Side-chain swaps in a nanobody against a four-helix bundle protein

The starting design was a 124-residue nanobody (VHH), modelled against the helices and neighbouring loops of a four-helix bundle protein from Bacillales. All structures and binding outcomes described here came from computation, and none was measured.

Target sequence: MTVFAKCRDLIAYTFQITNNTTRFPKRIRFTVTNRLQEMTLLMYENLLMANEIFPVDAEDVRERKRYQQKTLALSKQVLFLIELSLEQGRIEAGSASYWSGLVEEVQKLTGKWMQSDSRRFQNL

Starting design: QLQLVESGGGLVQAGGSLRLSCTASGRTYIMGWFRQGPGKEREFVASIDWIDGSTYYADSVKGRFTISRDNAKNTLYLQMNSLKSEDTAVYYCAKAFISYIGDDEITTEDFDVWGKGTRVTVSS

Folding the sequences together gives this model.
């Protein structure tokens, strides 16, 4: 299973849970709901951008890594908004744990990918 | 190259050996071999990371099959030893555009470019 597959699972659950208008009402759409949805899509998009760079020199390796790092930064913002949603009583602890677990799987695989790149491109 | 071309298939007696080849073009991250036996779904056999040479094998072929590559010739190989009747199948060369596949199960969905296949028949 690839990080792209795990990120797709995260996106799907994020849309599923945030499209519940009882829990995520219209008044927080532009501040919380859209941000959560957009950030998970951007996580996926930055991974795609990293994958499209086939490194031929050190600059390419650095550019790939920047996209991978942006996914990790976005993932921390997603975790923050999940925690905030739990604290505000919008989601239950079980849902928050499951949702955060999906984010953490993407973080883990992104980290392993970056570790693999460090080894296989070290001579560029 | 939108299609990969396998060679080296044929008829061999149980206990025998056979070597498959597949010539690819362009930049490559991961290549692999799959097989489809009579009345079965296409299943993973082996894969190799083109850059660092690391390999993965299906349990059913470990110790008997060896995947390798020749970077200068851009050619993938599968050395098949101690062949059994259950190894009878059409063998497919495959190439992935994704630069990292995690430690999850490797499936046909992880690969993007496929050859037409080469038939291997193991007689008793």
């Amino acid at each position: 299973m690839t990080v792209f597959a795990k990120c797709r699972d995260l996106i799907a659950y994020t849309f599923q849970i945030t499209n519940n208008t009882t829990r995520f009402p219209k008044r927080i759409r532009f501040t919380v709901t859209n941000r959560l949805q957009e950030m998970t899509l951007l996580m996926y998009e930055n991974l795609l951008m990293a994958n499209e760079i086939f490194p031929v020199d050190a600059e390419d390796v650095r550019e790939r890594k920047r996209y991978q790092q942006k996914t990790l930064a976005l993932s921390k913002q997603v975790l923050f908004l999940i925690e905030l949603s739990l604290e505000q009583g919008r989601i239950e602890a079980g849902s928050a744990s499951y949702w955060s677990g999906l984010v953490e799987e993407v973080q883990k695989l992104t980290g392993k990918w970056m570790q693999s790149d460090s080894r296989r491109f070290q001579n560029l | 190259q939108l299609q990969l071309v396998e060679s080296g298939g044929g008829l061999v007696q149980a206990g025998g050996s056979l070597r498959l080849s597949c010539t690819a073009s362009g930049r490559t991250y991961i290549m692999g071999w799959f097989r489809q036996g009579p009345g079965k779904e296409r299943e993973f056999v082996a894969s190799i990371d083109w850059i660092d040479g690391s390999t993965y094998y299906a349990d059913s072929v470990k110790g008997r099959f060896t995947i390798s590559r020749d970077n200068a010739k851009n050619t993938l190989y599968l050395q098949m030893n101690s062949l059994k009747s259950e190894d009878t199948a059409v063998y497919y060369c495959a190439k992935a555009f994704i630069s990292y596949i995690g430690d999850d199960e490797i499936t046909t969905e992880d690969f993007d470019v496929w050859g037409k296949g080469t038939r291997v028949t193991v007689s008793s």

Residues are numbered sequentially along each chain, not by an antibody scheme. The binder's Tyr100 lay against target Lys112, Trp113 and Ser116, while Ser99 hydrogen-bonded to target Asn51, Arg64, Trp113 and Arg120. Binder Arg27 and Tyr29 covered target Phe54, Asp49 formed a salt bridge with target Arg120, and Ile98 rested on target Thr2 and Phe4. Each candidate was made from, and compared with, the best design so far, called the parent sequence.

The first candidate combined Tyr29→Trp, Phe97→Leu and Tyr100→Phe, and was predicted to bind better than the starting design. Position 29 gave up hydrogen bonds to target Ile53 and Arg64, but the larger indole reached beyond Phe54 to Arg120 and Phe121. Position 97 lost its backbone hydrogen bond to target Asn51, Ser99 lost its bond to target Trp113, and Phe100 kept the tyrosine's contacts. Broader packing may have outweighed the lost bonds, though no single swap could be credited. This became the parent sequence.

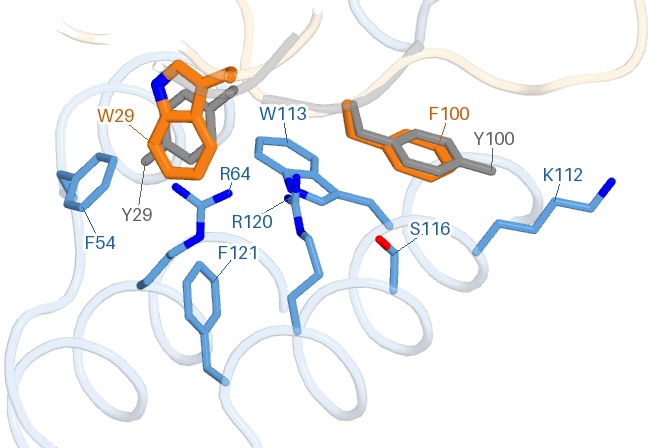
Tyr29→Trp and Tyr100→Phe, with old side chains in gray, new ones in orange, and target residues including Phe54, Trp113, Arg120 and Phe121 in blue. Throughout, dashed lines are the polar contacts of just the one model drawn; the text follows the consensus of the predictions, so the two can differ.

Introducing Ile51→Leu and Phe100→Asn sharply lowered the predicted affinity. Phe100 had spanned target Lys112, Trp113 and Ser116, whereas the small, polar asparagine reached only Trp113. Position 51 traded target Phe54 for Phe121. Losing the ring's broad nonpolar face was a plausible cause, and neither swap was kept.

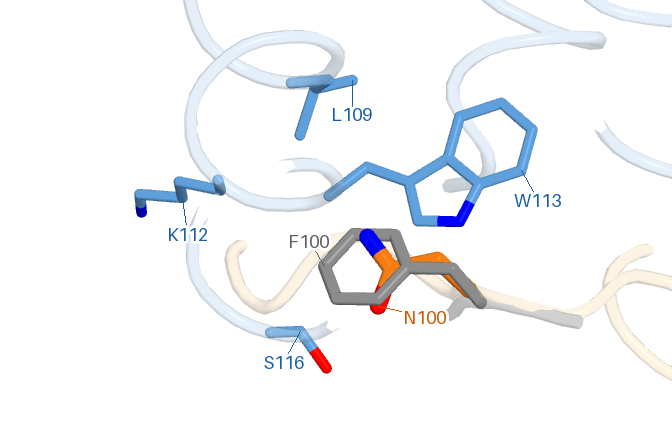
Phe100→Asn beside target Leu109, Lys112, Trp113 and Ser116.

With Arg27→Met and Phe100→Ser, the binder was predicted to hold the target far less tightly. The original residues had rested on target Phe54 and the helix around Trp113, respectively. This candidate could not be placed reliably on the target, so there were no new contacts to interpret, and it was dropped.

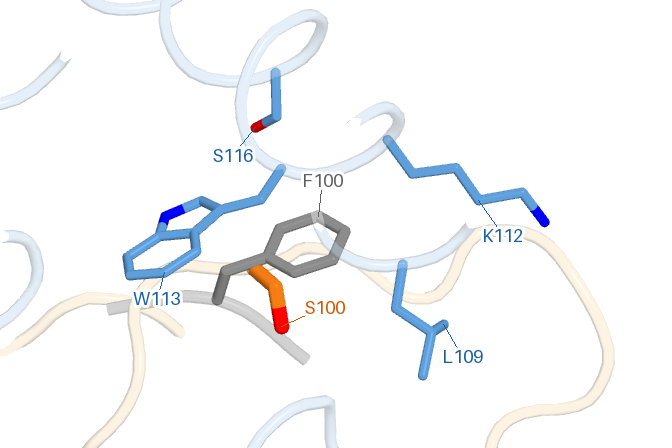
Phe100→Ser with target Leu109, Lys112, Trp113 and Ser116.

Swapping the binder's Glu105→Tyr left it about as sticky toward the target in the model. Both residues made the same backbone-to-backbone hydrogen bond with target Met1. Such a bond does not use the side chain, which probably explained the tolerance. The parent sequence stayed.

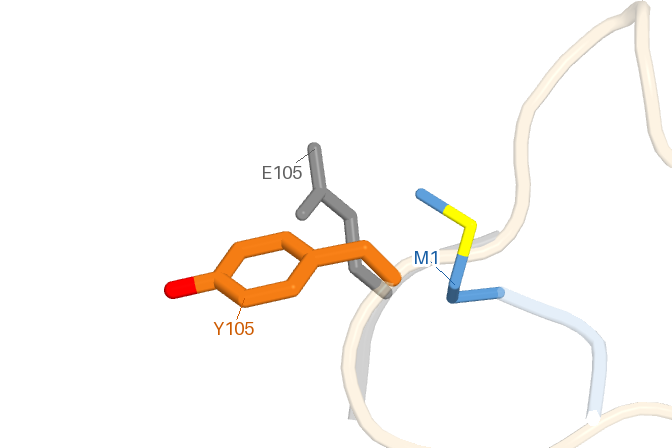
Binder Glu105→Tyr next to target Met1.

Under Arg27→Tyr and Asp110→Glu, computed binding was worse. Tyr27 still met target Phe54, and Glu110 kept the hydrogen bond to the backbone of target Met1 and the contact with Thr2, while adding some packing against Met1. The contacts did not explain the decline, and both swaps were discarded.

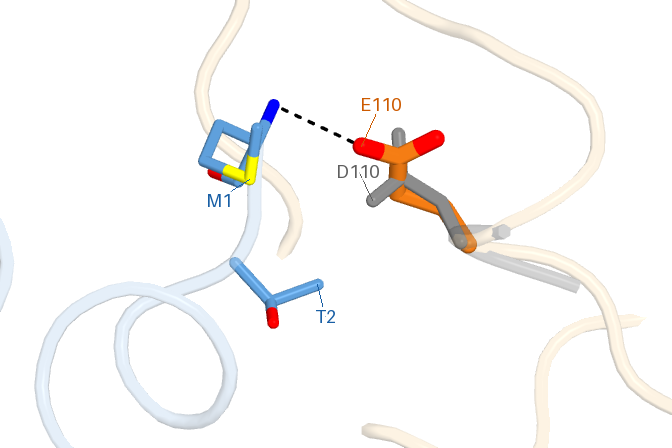
Asp110→Glu near target Met1 and Thr2.

Next to the parent sequence, the candidate with Leu97→Pro, Phe100→Trp and Ile106→Met was predicted to bind far worse. Trp100 kept the ring's contacts, reached target Leu109 and hydrogen-bonded to Ser116. Elsewhere, however, Trp29 lost target Arg120, binder Glu105 lost its bond to target Met1, and Met106 made no lasting contact. Proline's restricted backbone or tryptophan's bulk may have shifted the loop, so that a local gain came at a wider cost. The candidate was set aside.

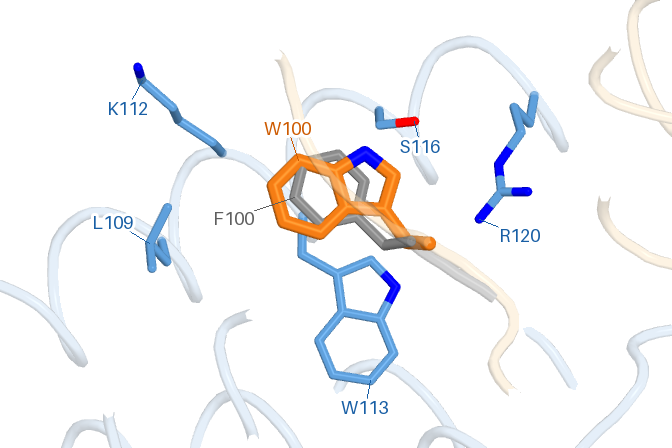
Phe100→Trp among target Leu109, Lys112, Trp113, Ser116 and Arg120.

Introducing Trp29→Phe, Ser99→Gly and Ile106→Pro greatly reduced the expected affinity. The smaller ring at 29 held target Phe54 but no longer reached Arg120 or Phe121. Gly99 retained the backbone hydrogen bonds but, lacking a hydroxyl, lost the side-chain bonds to target Asn51 and Arg64. Pro106 had no stable contact, and neighbouring binder Glu105 let go of target Met1. Any of these losses could have mattered, and nothing was carried forward.

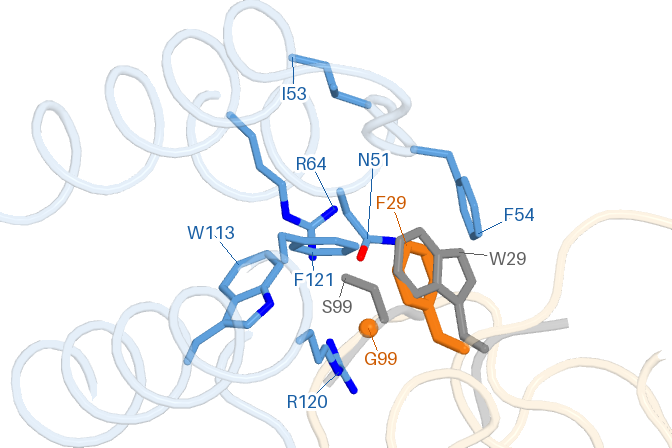
Trp29→Phe and Ser99→Gly with target residues including Asn51, Phe54, Arg64, Arg120 and Phe121.

With Leu97→Asn, Gly102→Arg and Asp104→Ile, the modelled binder bound much less tightly. Asn97 gained a backbone hydrogen bond to target Asn51, and Arg102 met target Leu109 and formed a salt bridge with the target's Glu105. In exchange, positions 102 and 110 lost their hydrogen bonds to target Met1, and Ile104 found no regular partner. Adding a positive charge and removing a negative one near target Lys112 may also have hurt. The parent sequence was retained.

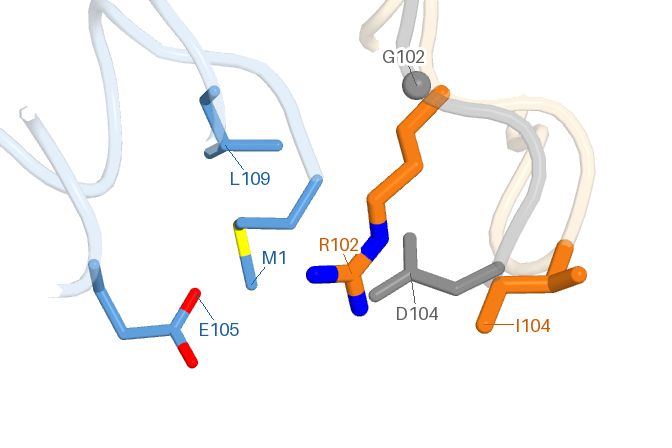
Gly102→Arg and Asp104→Ile with target Met1, Glu105 and Leu109.

Leu97→Gly made little difference to predicted binding. Leucine had only grazed target Asn51, as did glycine, while Trp29 picked up a contact with target Arg64. The leucine side chain therefore seemed to contribute little. The parent sequence kept Leu97.

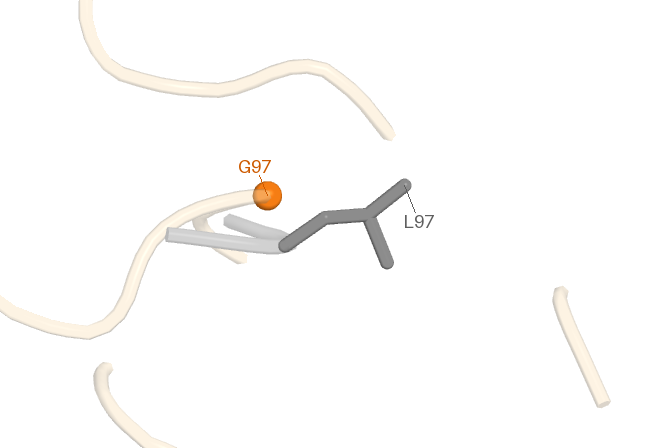
Leu97→Gly, with no target residue close enough to be drawn.

Under Arg27→Ser, Phe100→Met and Ile101→Leu, computed binding was far worse. In the parent sequence, Arg27 met target Phe54, Phe100 covered the patch around target Trp113, and Ile101 only brushed target Met1 and Thr2. No dependable arrangement emerged for the new complex, so the cause remained open, although another replacement of the ring at 100 was suggestive. These swaps were dropped.

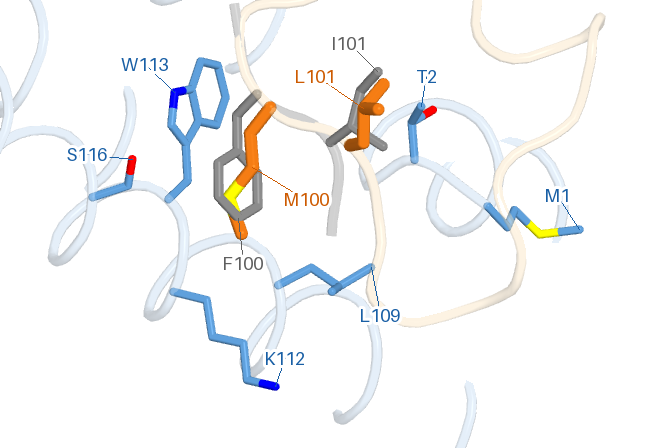
Phe100→Met and Ile101→Leu with target Met1, Thr2, Leu109, Lys112, Trp113 and Ser116.

Compared with the parent sequence, the Phe100→Tyr candidate was predicted to bind about equally well. Both rings lay against target Lys112, Trp113 and Ser116, so the hydroxyl seemed neither to help nor to hinder. This reversal also suggested that the first candidate's gain had come from position 29 or 97. Phe100 stayed.

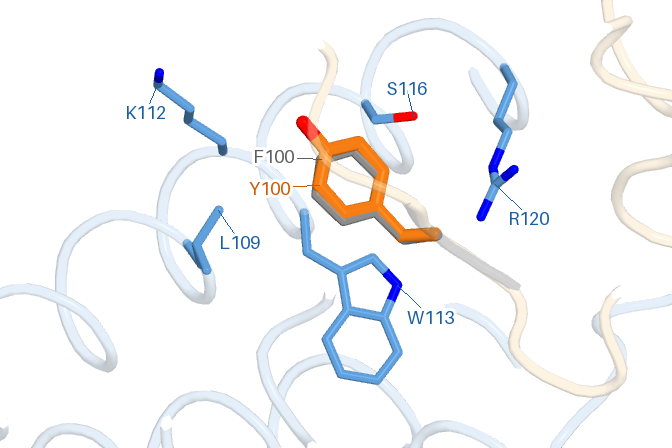
Phe100→Tyr beside target Leu109, Lys112, Trp113, Ser116 and Arg120.

Introducing Leu97→Ile together with Phe100→Tyr lowered the predicted affinity. Tyr100 kept the same partners, and Ile97 gained a backbone hydrogen bond to target Asn51, so the contacts offered no explanation. Because tyrosine alone had been neutral, suspicion fell on isoleucine, whose branching close to the backbone may have suited the loop poorly. The pair was not kept.

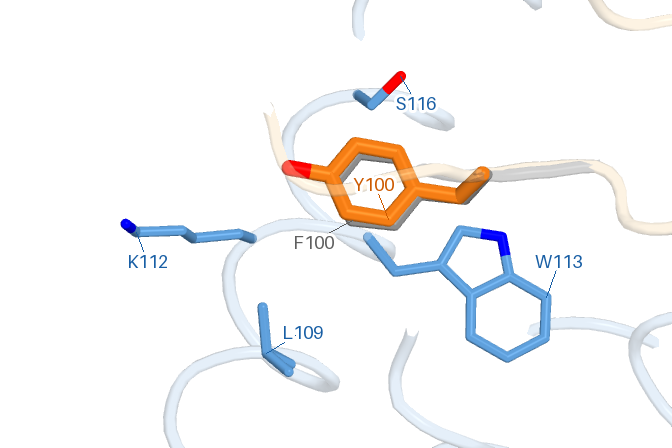
Phe100→Tyr with target Leu109, Lys112, Trp113 and Ser116.

With Ile98→Leu and Asp103→Glu, the binder was predicted to grip the target more tightly. Leu98 sat on target Thr2 and Phe4 as isoleucine had, and neither acid at 103 made a lasting contact. The gains appeared elsewhere: binder Asp104 formed a salt bridge with target Lys112, and Asp49 settled against target Arg120. One or both swaps may have adjusted how the loop sat. Both entered the parent sequence.

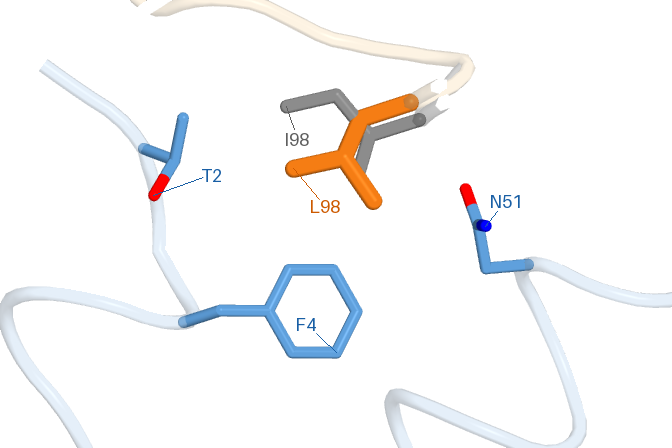
Ile98→Leu near target Thr2, Phe4 and Asn51.

Gly102→Asp rendered the binder stickier toward the target in the model. Glycine's backbone hydrogen bond to target Met1 gave way to contact with Leu109 and a salt bridge with Lys112, while binder Ile51 gained target Phe121. As the only swap, it could take the credit, probably because another carboxylate suited the positively charged lysine. Asp102 was carried forward.

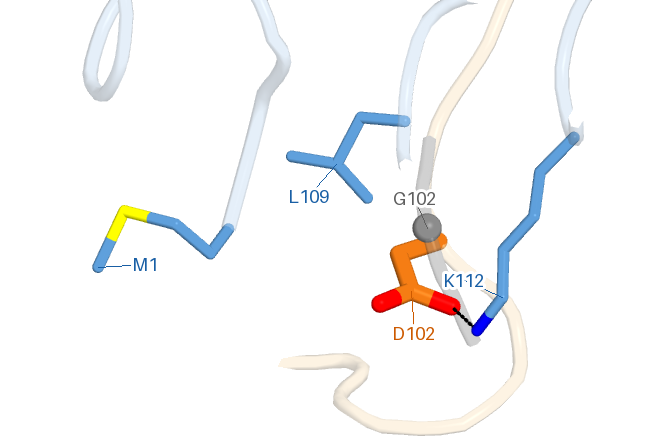
Gly102→Asp with target Met1, Leu109 and Lys112.

Under Leu98→Ile, Phe100→Arg and Asp104→Glu, expected binding was much worse. Positions 98 and 104 kept their partners, but Arg100 lost the contact with target Lys112. Binder Asp49 and Ile51 also lost their packing against target Arg120 and Phe121, respectively. A flexible cation was probably a poor substitute for a ring beside a lysine, though its effect was not isolated. The parent sequence stood.

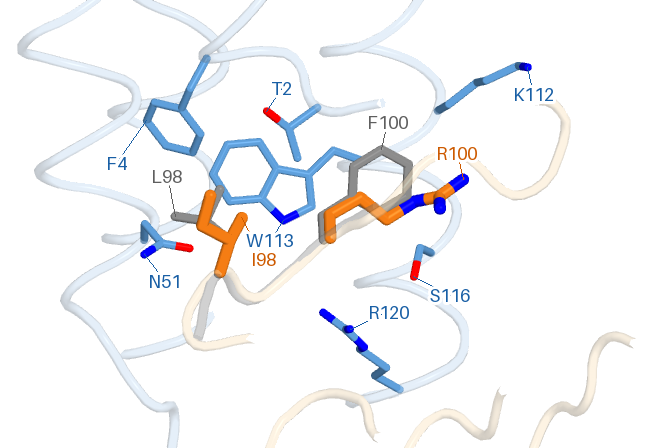
Phe100→Arg and Leu98→Ile with target residues including Thr2, Phe4, Lys112, Trp113 and Ser116.

Next to the parent sequence, the candidate carrying Ile30→Tyr, Ser99→Phe and Phe100→Arg was predicted to bind far worse. Its position on the target was too uncertain to assign contacts. Ile30 had only skimmed target Arg120, but Ser99 had used its hydroxyl to bond with target Asn51 and Arg64, which a bulky phenyl group cannot do. That loss may have compounded the change at 100. The candidate was discarded.

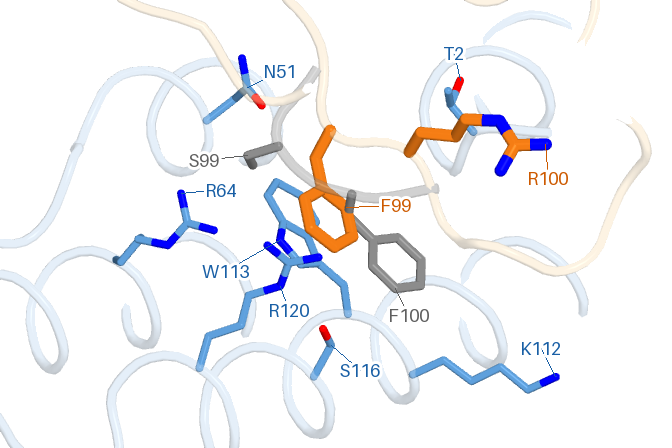
Ser99→Phe and Phe100→Arg with target residues including Asn51, Arg64, Lys112, Trp113 and Arg120.

Introducing Asp104→Lys lowered the computed affinity. The salt bridge with target Lys112 was replaced by like charges lying close together, and binder Asp49 lost its packing against target Arg120. This lone charge reversal supported the inference that the region around Lys112 preferred acidic partners. Asp104 remained.

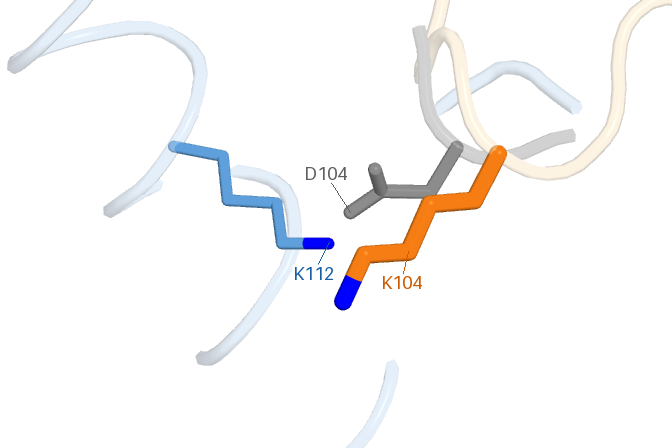
Asp104→Lys next to target Lys112.

With Trp29→Asp, Ile51→Asp and Phe100→Tyr, the binder was predicted to bind far less tightly, and no trustworthy bound structure emerged. Trp29 and Ile51 had both covered target Phe54, Arg120 and Phe121, with Trp29 also meeting Arg64. Since Tyr100 had been tolerated earlier, the aspartates were the likelier cause: despite the nearby arginines, small charged groups are poor cover for aromatic rings. None of these swaps was kept.

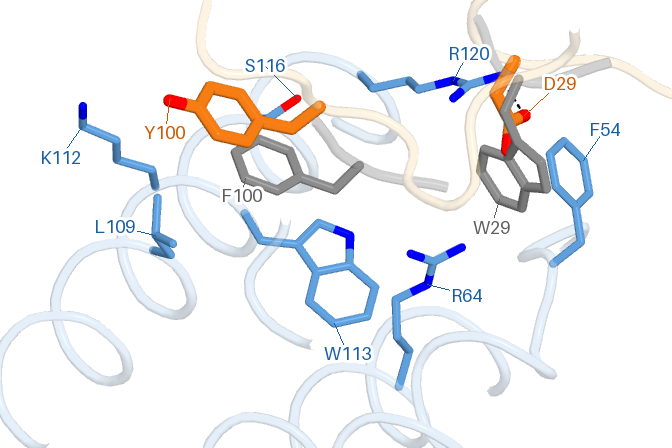
Phe100→Tyr and Trp29→Asp with target residues including Phe54, Arg64, Lys112, Trp113 and Arg120.

The best design overall carried Tyr29→Trp, Phe97→Leu, Ile98→Leu, Tyr100→Phe, Gly102→Asp and Asp103→Glu. It was predicted to bind far better than the starting design, with moderate confidence in its modelled interface.

Final design: QLQLVESGGGLVQAGGSLRLSCTASGRTWIMGWFRQGPGKEREFVASIDWIDGSTYYADSVKGRFTISRDNAKNTLYLQMNSLKSEDTAVYYCAKALLSFIDEDEITTEDFDVWGKGTRVTVSS

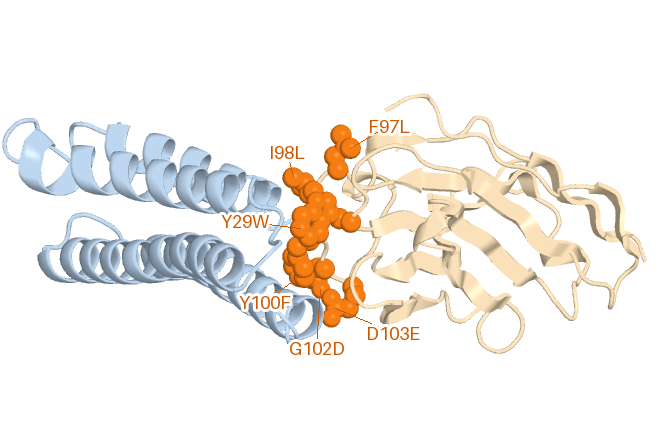
The whole final complex, with the target in pale blue, the binder in pale orange and the side chains that differ from the start as orange spheres.

Taken together, the predictions favored a binder that covered two largely nonpolar patches on this target. Binder Trp29 and Ile51 supplied a large aromatic and an aliphatic side chain over target Phe54, Arg120 and Phe121, while phenylalanine or tyrosine at 100 lay on target Lys112, Trp113 and Ser116. The favored designs also kept a small hydrogen-bonding serine at 99 for target Asn51 and Arg64, and an aliphatic residue at 98, leucine in the best design, for target Thr2 and Phe4. Acids completed the interface, with binder Asp102 and Asp104 facing target Lys112 and Asp49 facing target Arg120.

The predictions disfavored positive charge near target Lys112, most clearly at binder position 104. Every candidate that shrank Trp29, replaced Ile51 or Ser99, or put anything but phenylalanine or tyrosine at 100 fared far worse, although those swaps always came with others. Binder position 105 accepted tyrosine and position 97 accepted glycine without predicted gain, but isoleucine at 97 appeared unfavorable, so even a position with little contact could not be assumed free to vary.